# Fitting a minibinder to an AsnC/Lrp ligand-binding domain

The surface covered by this binder was a stretch of β-sheet and its adjoining loops, rich in aromatic and aliphatic side chains. It belonged to a bacterial transcription regulator, an AsnC/Lrp ligand binding domain-containing protein. Every structure and binding outcome here came from computation, not experiment.

Target sequence: MKAYVLIHVRPGSVPEVVRNLRRVGGILEANMTFGPYDVVAVVETTDVNRLGPLVAGEIQPIPGVLDTLTCLVVDPI

Starting minibinder, 85 residues: SNTYILNVPVRFKDEEEGAEVPAVILILINKEDVGDDYELLRRLAREILELIEREKGKARNVRDLEEIAYRIAERVLRARGIRMQ

Folding the sequences together gives this model.
Amino acid sequence: MKAYVLIHVRPGSVPEVVRNLRRVGGILEANMTFGPYDVVAVVETTDVNRLGPLVAGEIQPIPGVLDTLTCLVVDPI
Amino acid sequence: SNTYILNVPVRFKDEEEGAEVPAVILILINKEDVGDDYELLRRLAREILELIEREKGKARNVRDLEEIAYRIAERVLRARGIRMQ
């Protein structure tokens, strides 16, 4: 399944955060966005219980990450 | 790539979930239509969010919410000559 993690980032840190996100296992894509959040990460997982640990342990500690919001909405086929 | 991405996070109560969940609508815009006007992009995301918030009560599920959201986004963007991808 896929989840979208929205990431609020310190001004000026978007390129570094995107680069670091792309090195994290389970992250398929990481791209700059416009709106309430600055970066979107697409996460693929076989177990929804692993999303919390991934976000808290791998995403939130990245320098420049200020806040995250995990969204579980999946686009229809 | 040749696109900007707008994120529009919306809290939504799906009838099957029984609880309110955070959903996100991602809108892809052709960079050529806006250039480097990042403030416009942020204003567009905010305007679209506000309009979706007014109509989201009509949605029974995520599919309904997506249809509402993309219709609103298309209307807002087209009024400014901006193509949605």
């Amino acid at each position: 399944m896929k989840a979208y993690v929205l990431i609020h980032v310190r001004p000026g840190s978007v390129p570094e955060v995107v680069r670091n996100l792309r090195r994290v296992g389970g992250i398929l894509e990481a791209n700059m966005t416009f709106g309430p959040y600055d970066v979107v990460a697409v996460v693929e997982t076989t177990d929804v219980n692993r999303l919390g640990p991934l976000v808290a342990g791998e995403i939130q500690p990245i320098p420049g990450v200020l806040d995250t919001l995990t969204c579980l909405v999946v686009d229809p086929i | 790539s040749n696109t900007y991405i707008l994120n529009v996070p919306v809290r939504f109560k799906d009838e099957e979930e029984g609880a309110e969940v955070p959903a996100v609508i991602l809108i892809l815009i052709n960079k050529e239509d806006v250039g480097d006007d990042y403030e416009l992009l942020r204003r567009l995301a905010r305007e679209i969010l506000e309009l979706i918030e007014r109509e989201k009560g009509k949605a029974r599920n995520v599919r309904d919410l997506e249809e509402i959201a993309y219709r609103i986004a298309e209307r807002v963007l087209r009024a400014r000559g901006i193509r949605m991808q």

Each candidate was built on the best design so far, called the parent, and compared with it. Residues belong to the binder unless labelled as the target's.

## 1. Pro9Arg and Glu66Ile

Judged against the parent, Pro9Arg with Glu66Ile diminished predicted binding. Pro9, in the first strand, had rested against target Leu6, Pro36 and Tyr37, while Glu66, in the second helix, had met target Pro76. The candidate could not be placed reliably, although a long, charged arginine seemed an awkward fit for proline's hydrophobic niche.

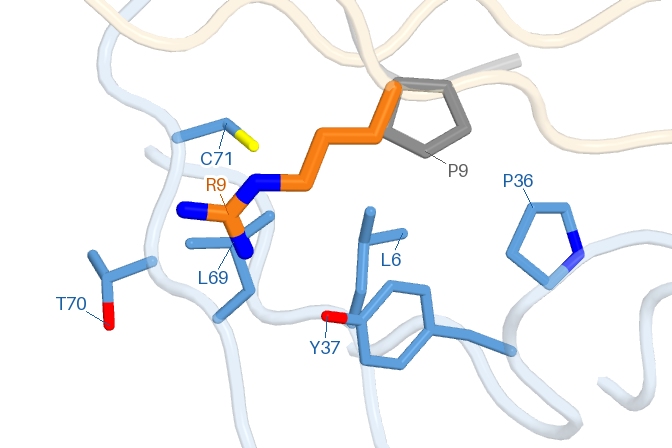
Pro9Arg laid onto the parent's pose near target Leu6, Pro36 and Tyr37, with the old side chain gray, the new one orange and target residues blue. Here and below, any dashes link polar atoms that lie close in one sampled model; the description keeps to bonds found in a majority of the models.

## 2. Ile5Val, Leu6Asn and Pro9Leu

With Ile5Val, Leu6Asn and Pro9Leu, expected affinity fell sharply. All lay in the first strand, where Ile5 had touched target Asn31 and Thr33 and hydrogen-bonded to the backbone of target Phe34, a residue Leu6 only grazed. No trustworthy pose emerged to separate their effects.

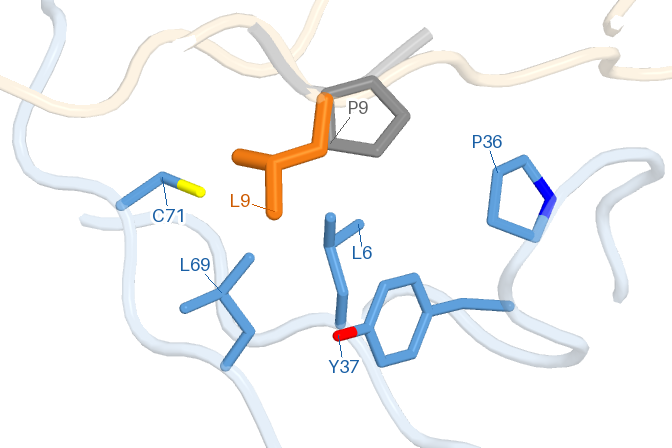
Pro9Leu superposed on the parent's pose beside target Leu6, Pro36 and Tyr37.

## 3. Tyr4Leu and Leu26Val

Adding Tyr4Leu and Leu26Val made modelled binding much weaker. Tyr4 had leaned on target Phe34, and the second strand's Leu26 on target Tyr4. Smaller side chains may have fallen short of those rings, but the binding arrangement was uncertain.

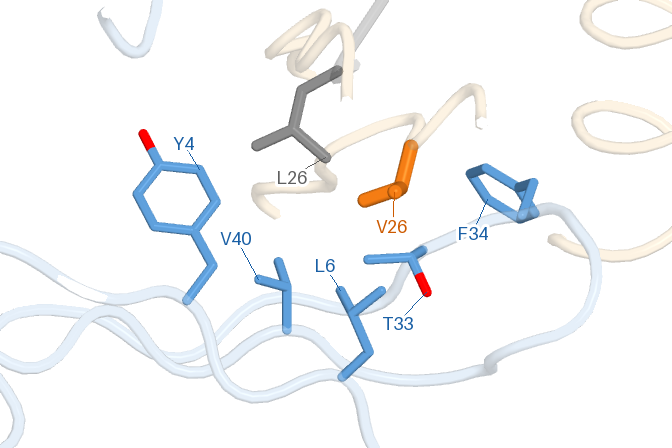
Leu26Val with target Tyr4, Leu6 and Phe34.

## 4. Val8Phe, Pro22Gln and Arg63Glu

Relative to the parent, Val8Phe, Pro22Gln and Arg63Glu greatly improved predicted binding. Positions 8 and 63 had no stable target contact before or after, and Gln22 lay against target Leu69 as proline had.

The binder shifted, bringing Leu6 onto target Phe34, Tyr38 onto target Met32 and Leu49 onto target Pro36, while some first-strand packing disappeared. Removing proline may have let the second strand settle differently, though no replacement was tested alone. This candidate became the parent.

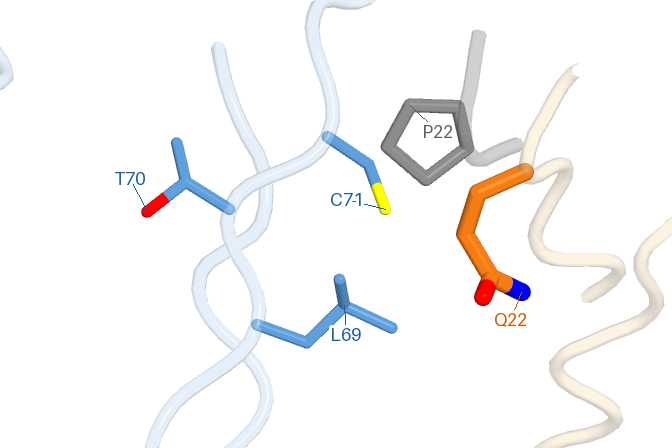
Pro22Gln beside target Leu69, Thr70 and Cys71.

## 5. Asn7Ile and Leu41Ile

With Asn7Ile and Leu41Ile, computed affinity dropped steeply, and no dependable pose was found. Asn7 had hydrogen-bonded to target Thr33 and the backbone of target Phe34 and Tyr37, which an isoleucine side chain cannot do. Leu41, in the first helix, had pressed against target Phe34.

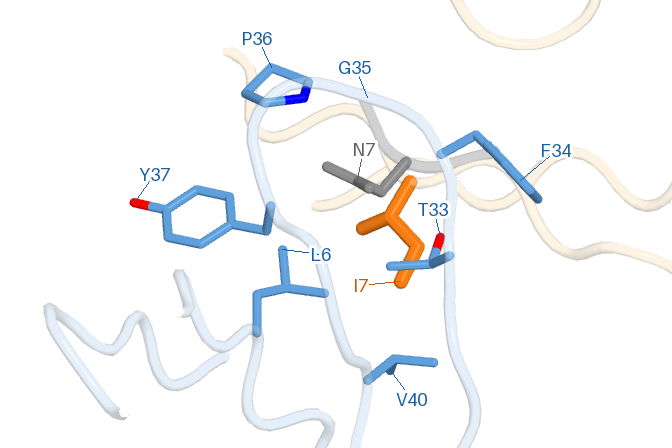
Asn7Ile overlaid on the parent's pose among target Thr33, Phe34 and Tyr37.

## 6. Pro9Val and Leu49Phe

Introducing Pro9Val and Leu49Phe left predicted binding far weaker. Valine kept proline's contacts with target Pro36 and Tyr37, but Phe49 lost leucine's hold on target Pro36, and Gln22 left target Leu69. Extra hydrophobic bulk apparently did not mean a better fit.

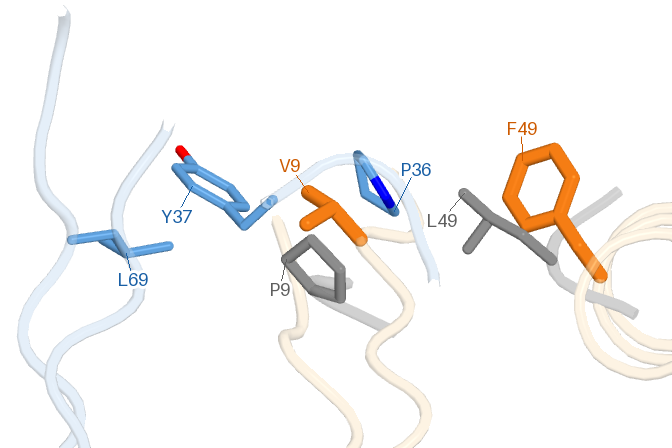
Pro9Val and Leu49Phe with target Pro36, Tyr37 and Leu69.

## 7. Ile5His and Tyr38Trp

Compared with the parent, Ile5His and Tyr38Trp made essentially no change to predicted binding. His5 preserved the backbone bonds to target Thr33 and Phe34 and also reached target Asn31. Trp38 covered target Met32 and Phe34 as tyrosine had, suggesting that either aromatic could serve. Neither replacement was kept.

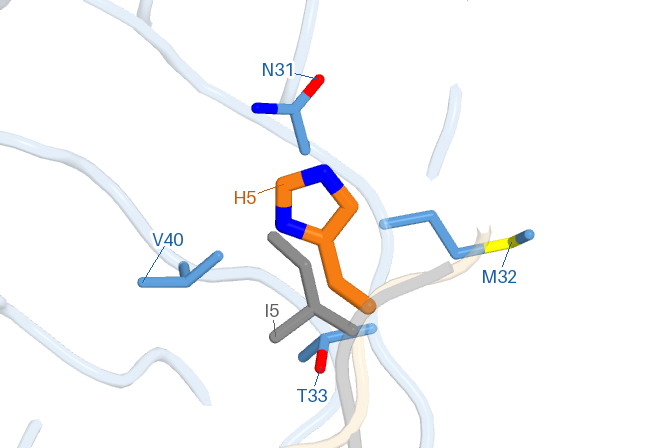
Ile5His next to target Asn31, Met32 and Thr33.

## 8. Pro9Ile, Leu41Trp and Ala45Asn

After Pro9Ile, Leu41Trp and Ala45Asn, expected affinity was far lower. Pro9 had sat against the target's Pro36–Tyr37 loop, Leu41 against target Phe34, and Ala45 at the fringe of target Phe34 and Gly35. Every side chain grew, so crowding was plausible, but no reliable pose confirmed it.

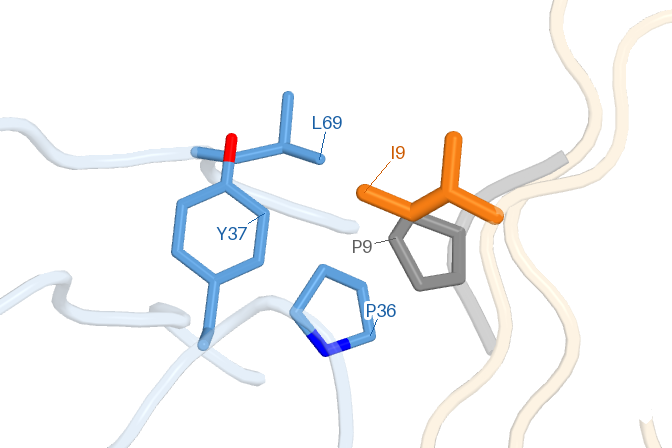
Pro9Ile near target Pro36, Tyr37 and Leu69.

## 9. Asn7Gln and Ala45Gly

Adding Asn7Gln and Ala45Gly greatly weakened modelled binding and left the pose unresolved. Glutamine retained the amide, but its extra carbon may have overshot Asn7's partners around target Thr33 and Phe34. Glycine could also have destabilized the first helix.

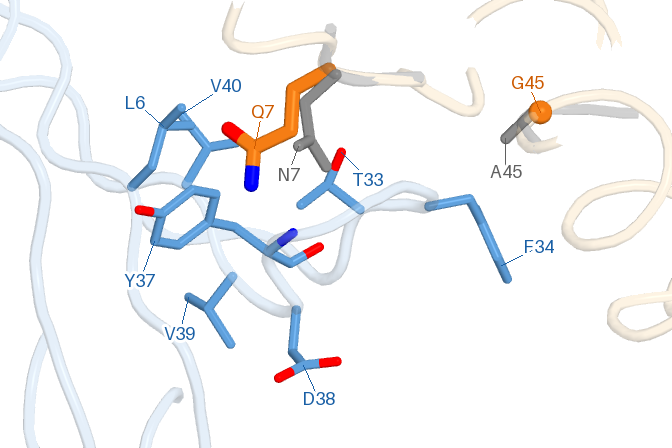
Asn7Gln and Ala45Gly placed on the parent's pose around target Thr33, Phe34 and Tyr37.

## 10. Leu6Gly and Leu26Phe

Against the parent, Leu6Gly with Leu26Phe sharply diminished predicted binding. Glycine gave up most of leucine's contact with target Phe34, while Phe26 kept target Tyr4 and added target Leu6. Ile29 and Ala45 moved onto target Phe34, but Tyr38 left it and Gln22 left target Leu69. The new packing seemed a poor trade.

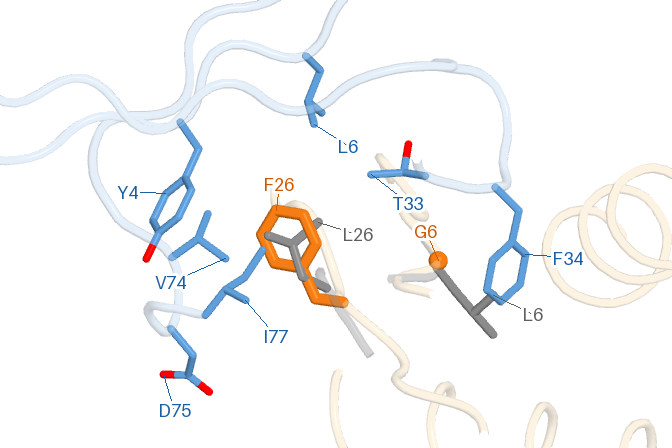
Leu26Phe and Leu6Gly with target Tyr4, Leu6 and Phe34.

## 11. Leu41Phe and Arg42Lys

With Leu41Phe and Arg42Lys, computed affinity decreased markedly. Phe41 still met target Phe34, while Lys42 lost arginine's glancing contact with it. The first strand gained some packing, but Asn7 stopped resting on target Tyr37, and Tyr38 on target Met32. These mixed changes did not readily explain so large a loss.

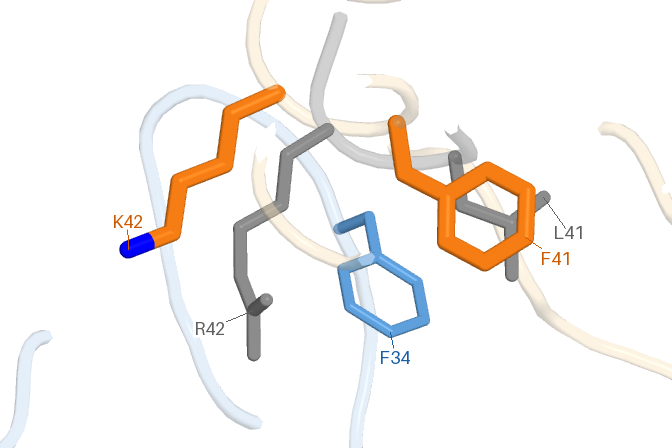
Leu41Phe and Arg42Lys around target Phe34.

## 12. Leu6Thr, Asn7Phe and Ala45Arg

Combining Leu6Thr, Asn7Phe and Ala45Arg made predicted binding much weaker, with no credible pose. Phenylalanine could not supply Asn7's side-chain hydrogen bonds. Threonine also offered target Phe34 less hydrophobic surface than leucine, and arginine needed far more room than Ala45.

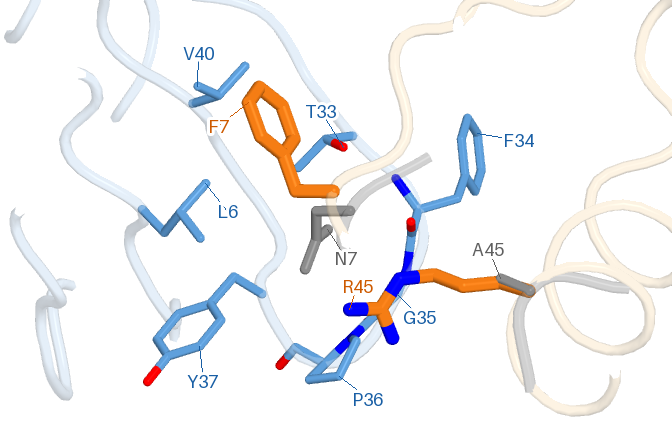
Asn7Phe and Ala45Arg laid onto the parent's pose by target Thr33, Phe34 and Gly35.

## 13. Leu26Pro, Glu63Arg and Arg75Lys

Judged against the parent, Leu26Pro, Glu63Arg and Arg75Lys severely reduced modelled binding. Only Leu26 had been in steady contact, with target Tyr4. Proline lacks a backbone NH and may have disrupted the second strand, though the candidate's placement was too uncertain to tell.

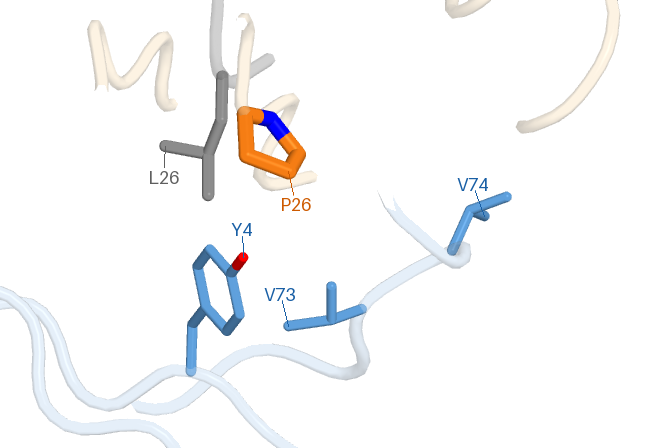
Leu26Pro near target Tyr4, Val73 and Val74.

## 14. Ile29Val and Val62Ser

With Ile29Val and Val62Ser, expected affinity increased. Neither position, in the second strand and second helix respectively, held a lasting target contact before or after. Asn7 gained packing with target Leu6 and Ile5 lost it with target Thr33, which left the benefit largely unexplained. Both replacements were carried forward.

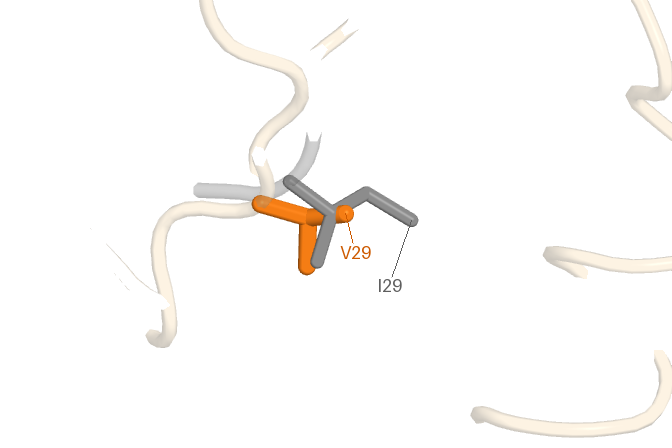
Ile29Val, with no target residue close enough to draw.

## 15. Ile5Phe, Gln22His and Arg42Gln

Adding Ile5Phe, Gln22His and Arg42Gln weakened predicted binding. Phe5 kept its backbone bonds and reached target Tyr4 and Val40, but His22 only brushed target Leu69. Gln42 exchanged arginine's packing against target Phe34 for a hydrogen bond to the backbone of target Gly35. The lost packing may have outweighed the gains.

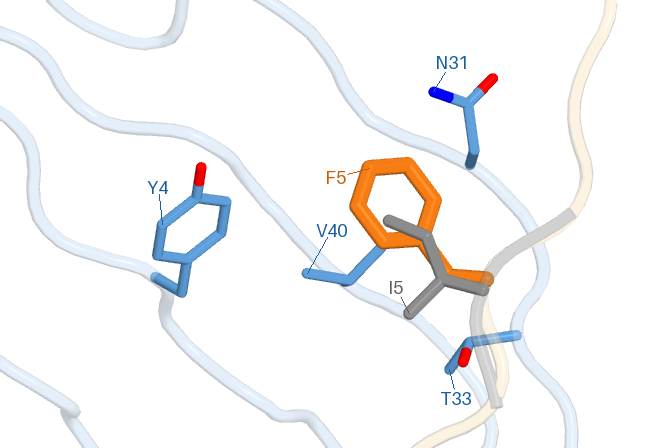
Ile5Phe among target Tyr4, Thr33 and Val40.

## 16. Ile5Asn and Asn7Ile

Relative to the parent, Ile5Asn and Asn7Ile greatly diminished computed binding. Both positions still paired with the backbone of target Phe34, but Asn5 lost the bond to target Thr33. Ile7 nestled against target Leu6, Thr33 and Val40 while forfeiting asparagine's other hydrogen bonds, and Leu26 left target Tyr4. Hydrophobic contact apparently could not replace the polar network.

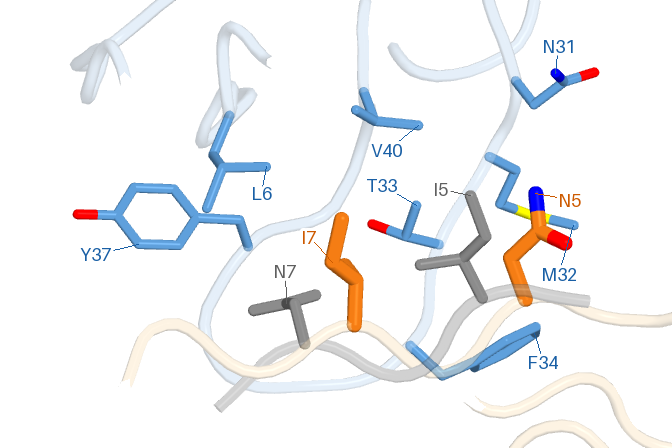
Asn7Ile and Ile5Asn with target Thr33, Phe34 and Val40.

## 17. Ile5Leu and Leu49Gln

With Ile5Leu and Leu49Gln, predicted affinity fell substantially. Leu5 maintained the backbone bonds, but polar Gln49 scarcely reached target Pro36, where leucine had packed. The binder moved, and Asn7 lost packing with target Leu6 and Tyr37, as did Val24 with target Leu69. Leu49 may have helped seat the helix over the target's loop.

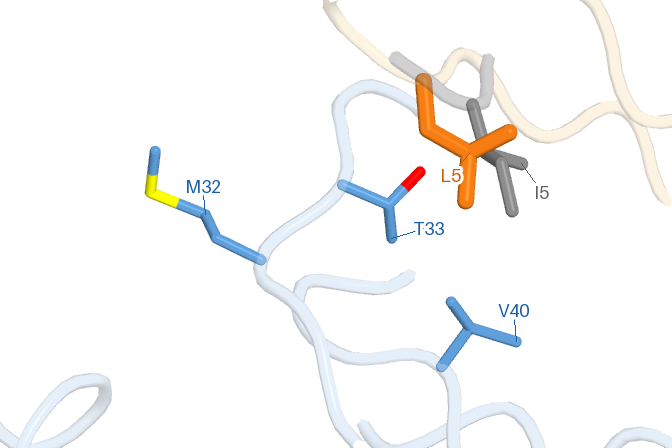
Ile5Leu beside target Met32, Thr33 and Val40.

## 18. Leu28Tyr and Asp64Glu

Introducing Leu28Tyr and Asp64Glu made modelled binding tighter. Tyr28 grazed target Tyr4, where leucine had made no stable contact, and position 64 stayed out of the interface. The pose shifted: Ile5 regained packing with target Thr33 and Pro9 with target Leu6, while Leu6 left target Phe34 and Val24 left target Leu69. The benefit may have come from this reseating, and both replacements were retained.

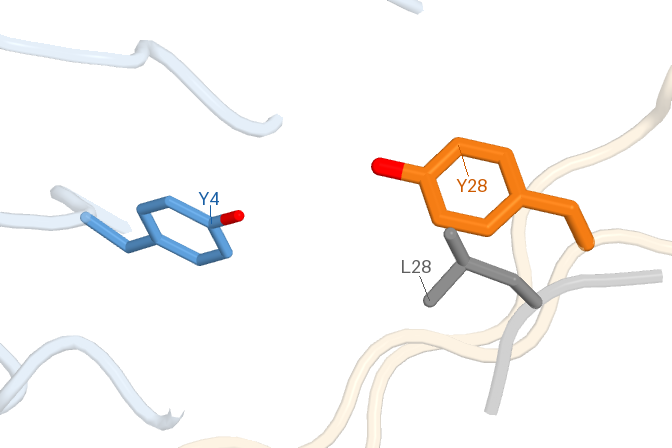
Leu28Tyr near target Tyr4.

## What the target wants

Candidate 18 was the best design overall, with a confidently modelled interface and far better predicted binding than the start. It carried Val8Phe, Pro22Gln, Leu28Tyr, Ile29Val, Val62Ser, Arg63Glu and Asp64Glu.

Final sequence: SNTYILNFPVRFKDEEEGAEVQAVILIYVNKEDVGDDYELLRRLAREILELIEREKGKARNSEELEEIAYRIAERVLRARGIRMQ

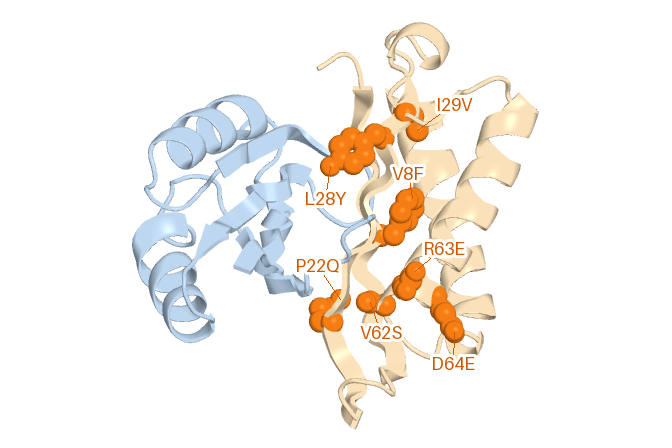
The final complex, with the target pale blue, the binder pale orange and side chains that differ from the start as orange spheres.

The predictions favored a first strand paired with the backbone of target Phe34 through positions 5 and 7. Position 7 suited asparagine, whose short amide could bond to target Thr33 and the neighboring loop, while position 5 accepted isoleucine or histidine. Compact Pro9 fitted against target Leu6, Pro36 and Tyr37.

Around that strand, the models favored hydrophobic cover. Tyr4, an aromatic at position 38, Leu41 and Arg42 surrounded target Phe34, and Leu49 met target Pro36. Val24 and Leu26 covered target Tyr4, with Val24 also reaching target Leu6 and Cys71. Gln22 lay against target Leu69 and Cys71 and paired with the backbone of target Leu72, while Glu66 touched target Val74.

Because replacements always came in groups, the warnings are inferences. The predictions argued against replacing Asn7 or Pro9, reshaping the leucines at 26, 41 and 49, putting glycine or a polar residue at position 6, or swapping out Ala45. They favored preserving this central fit and varying the positions at its edges and beyond.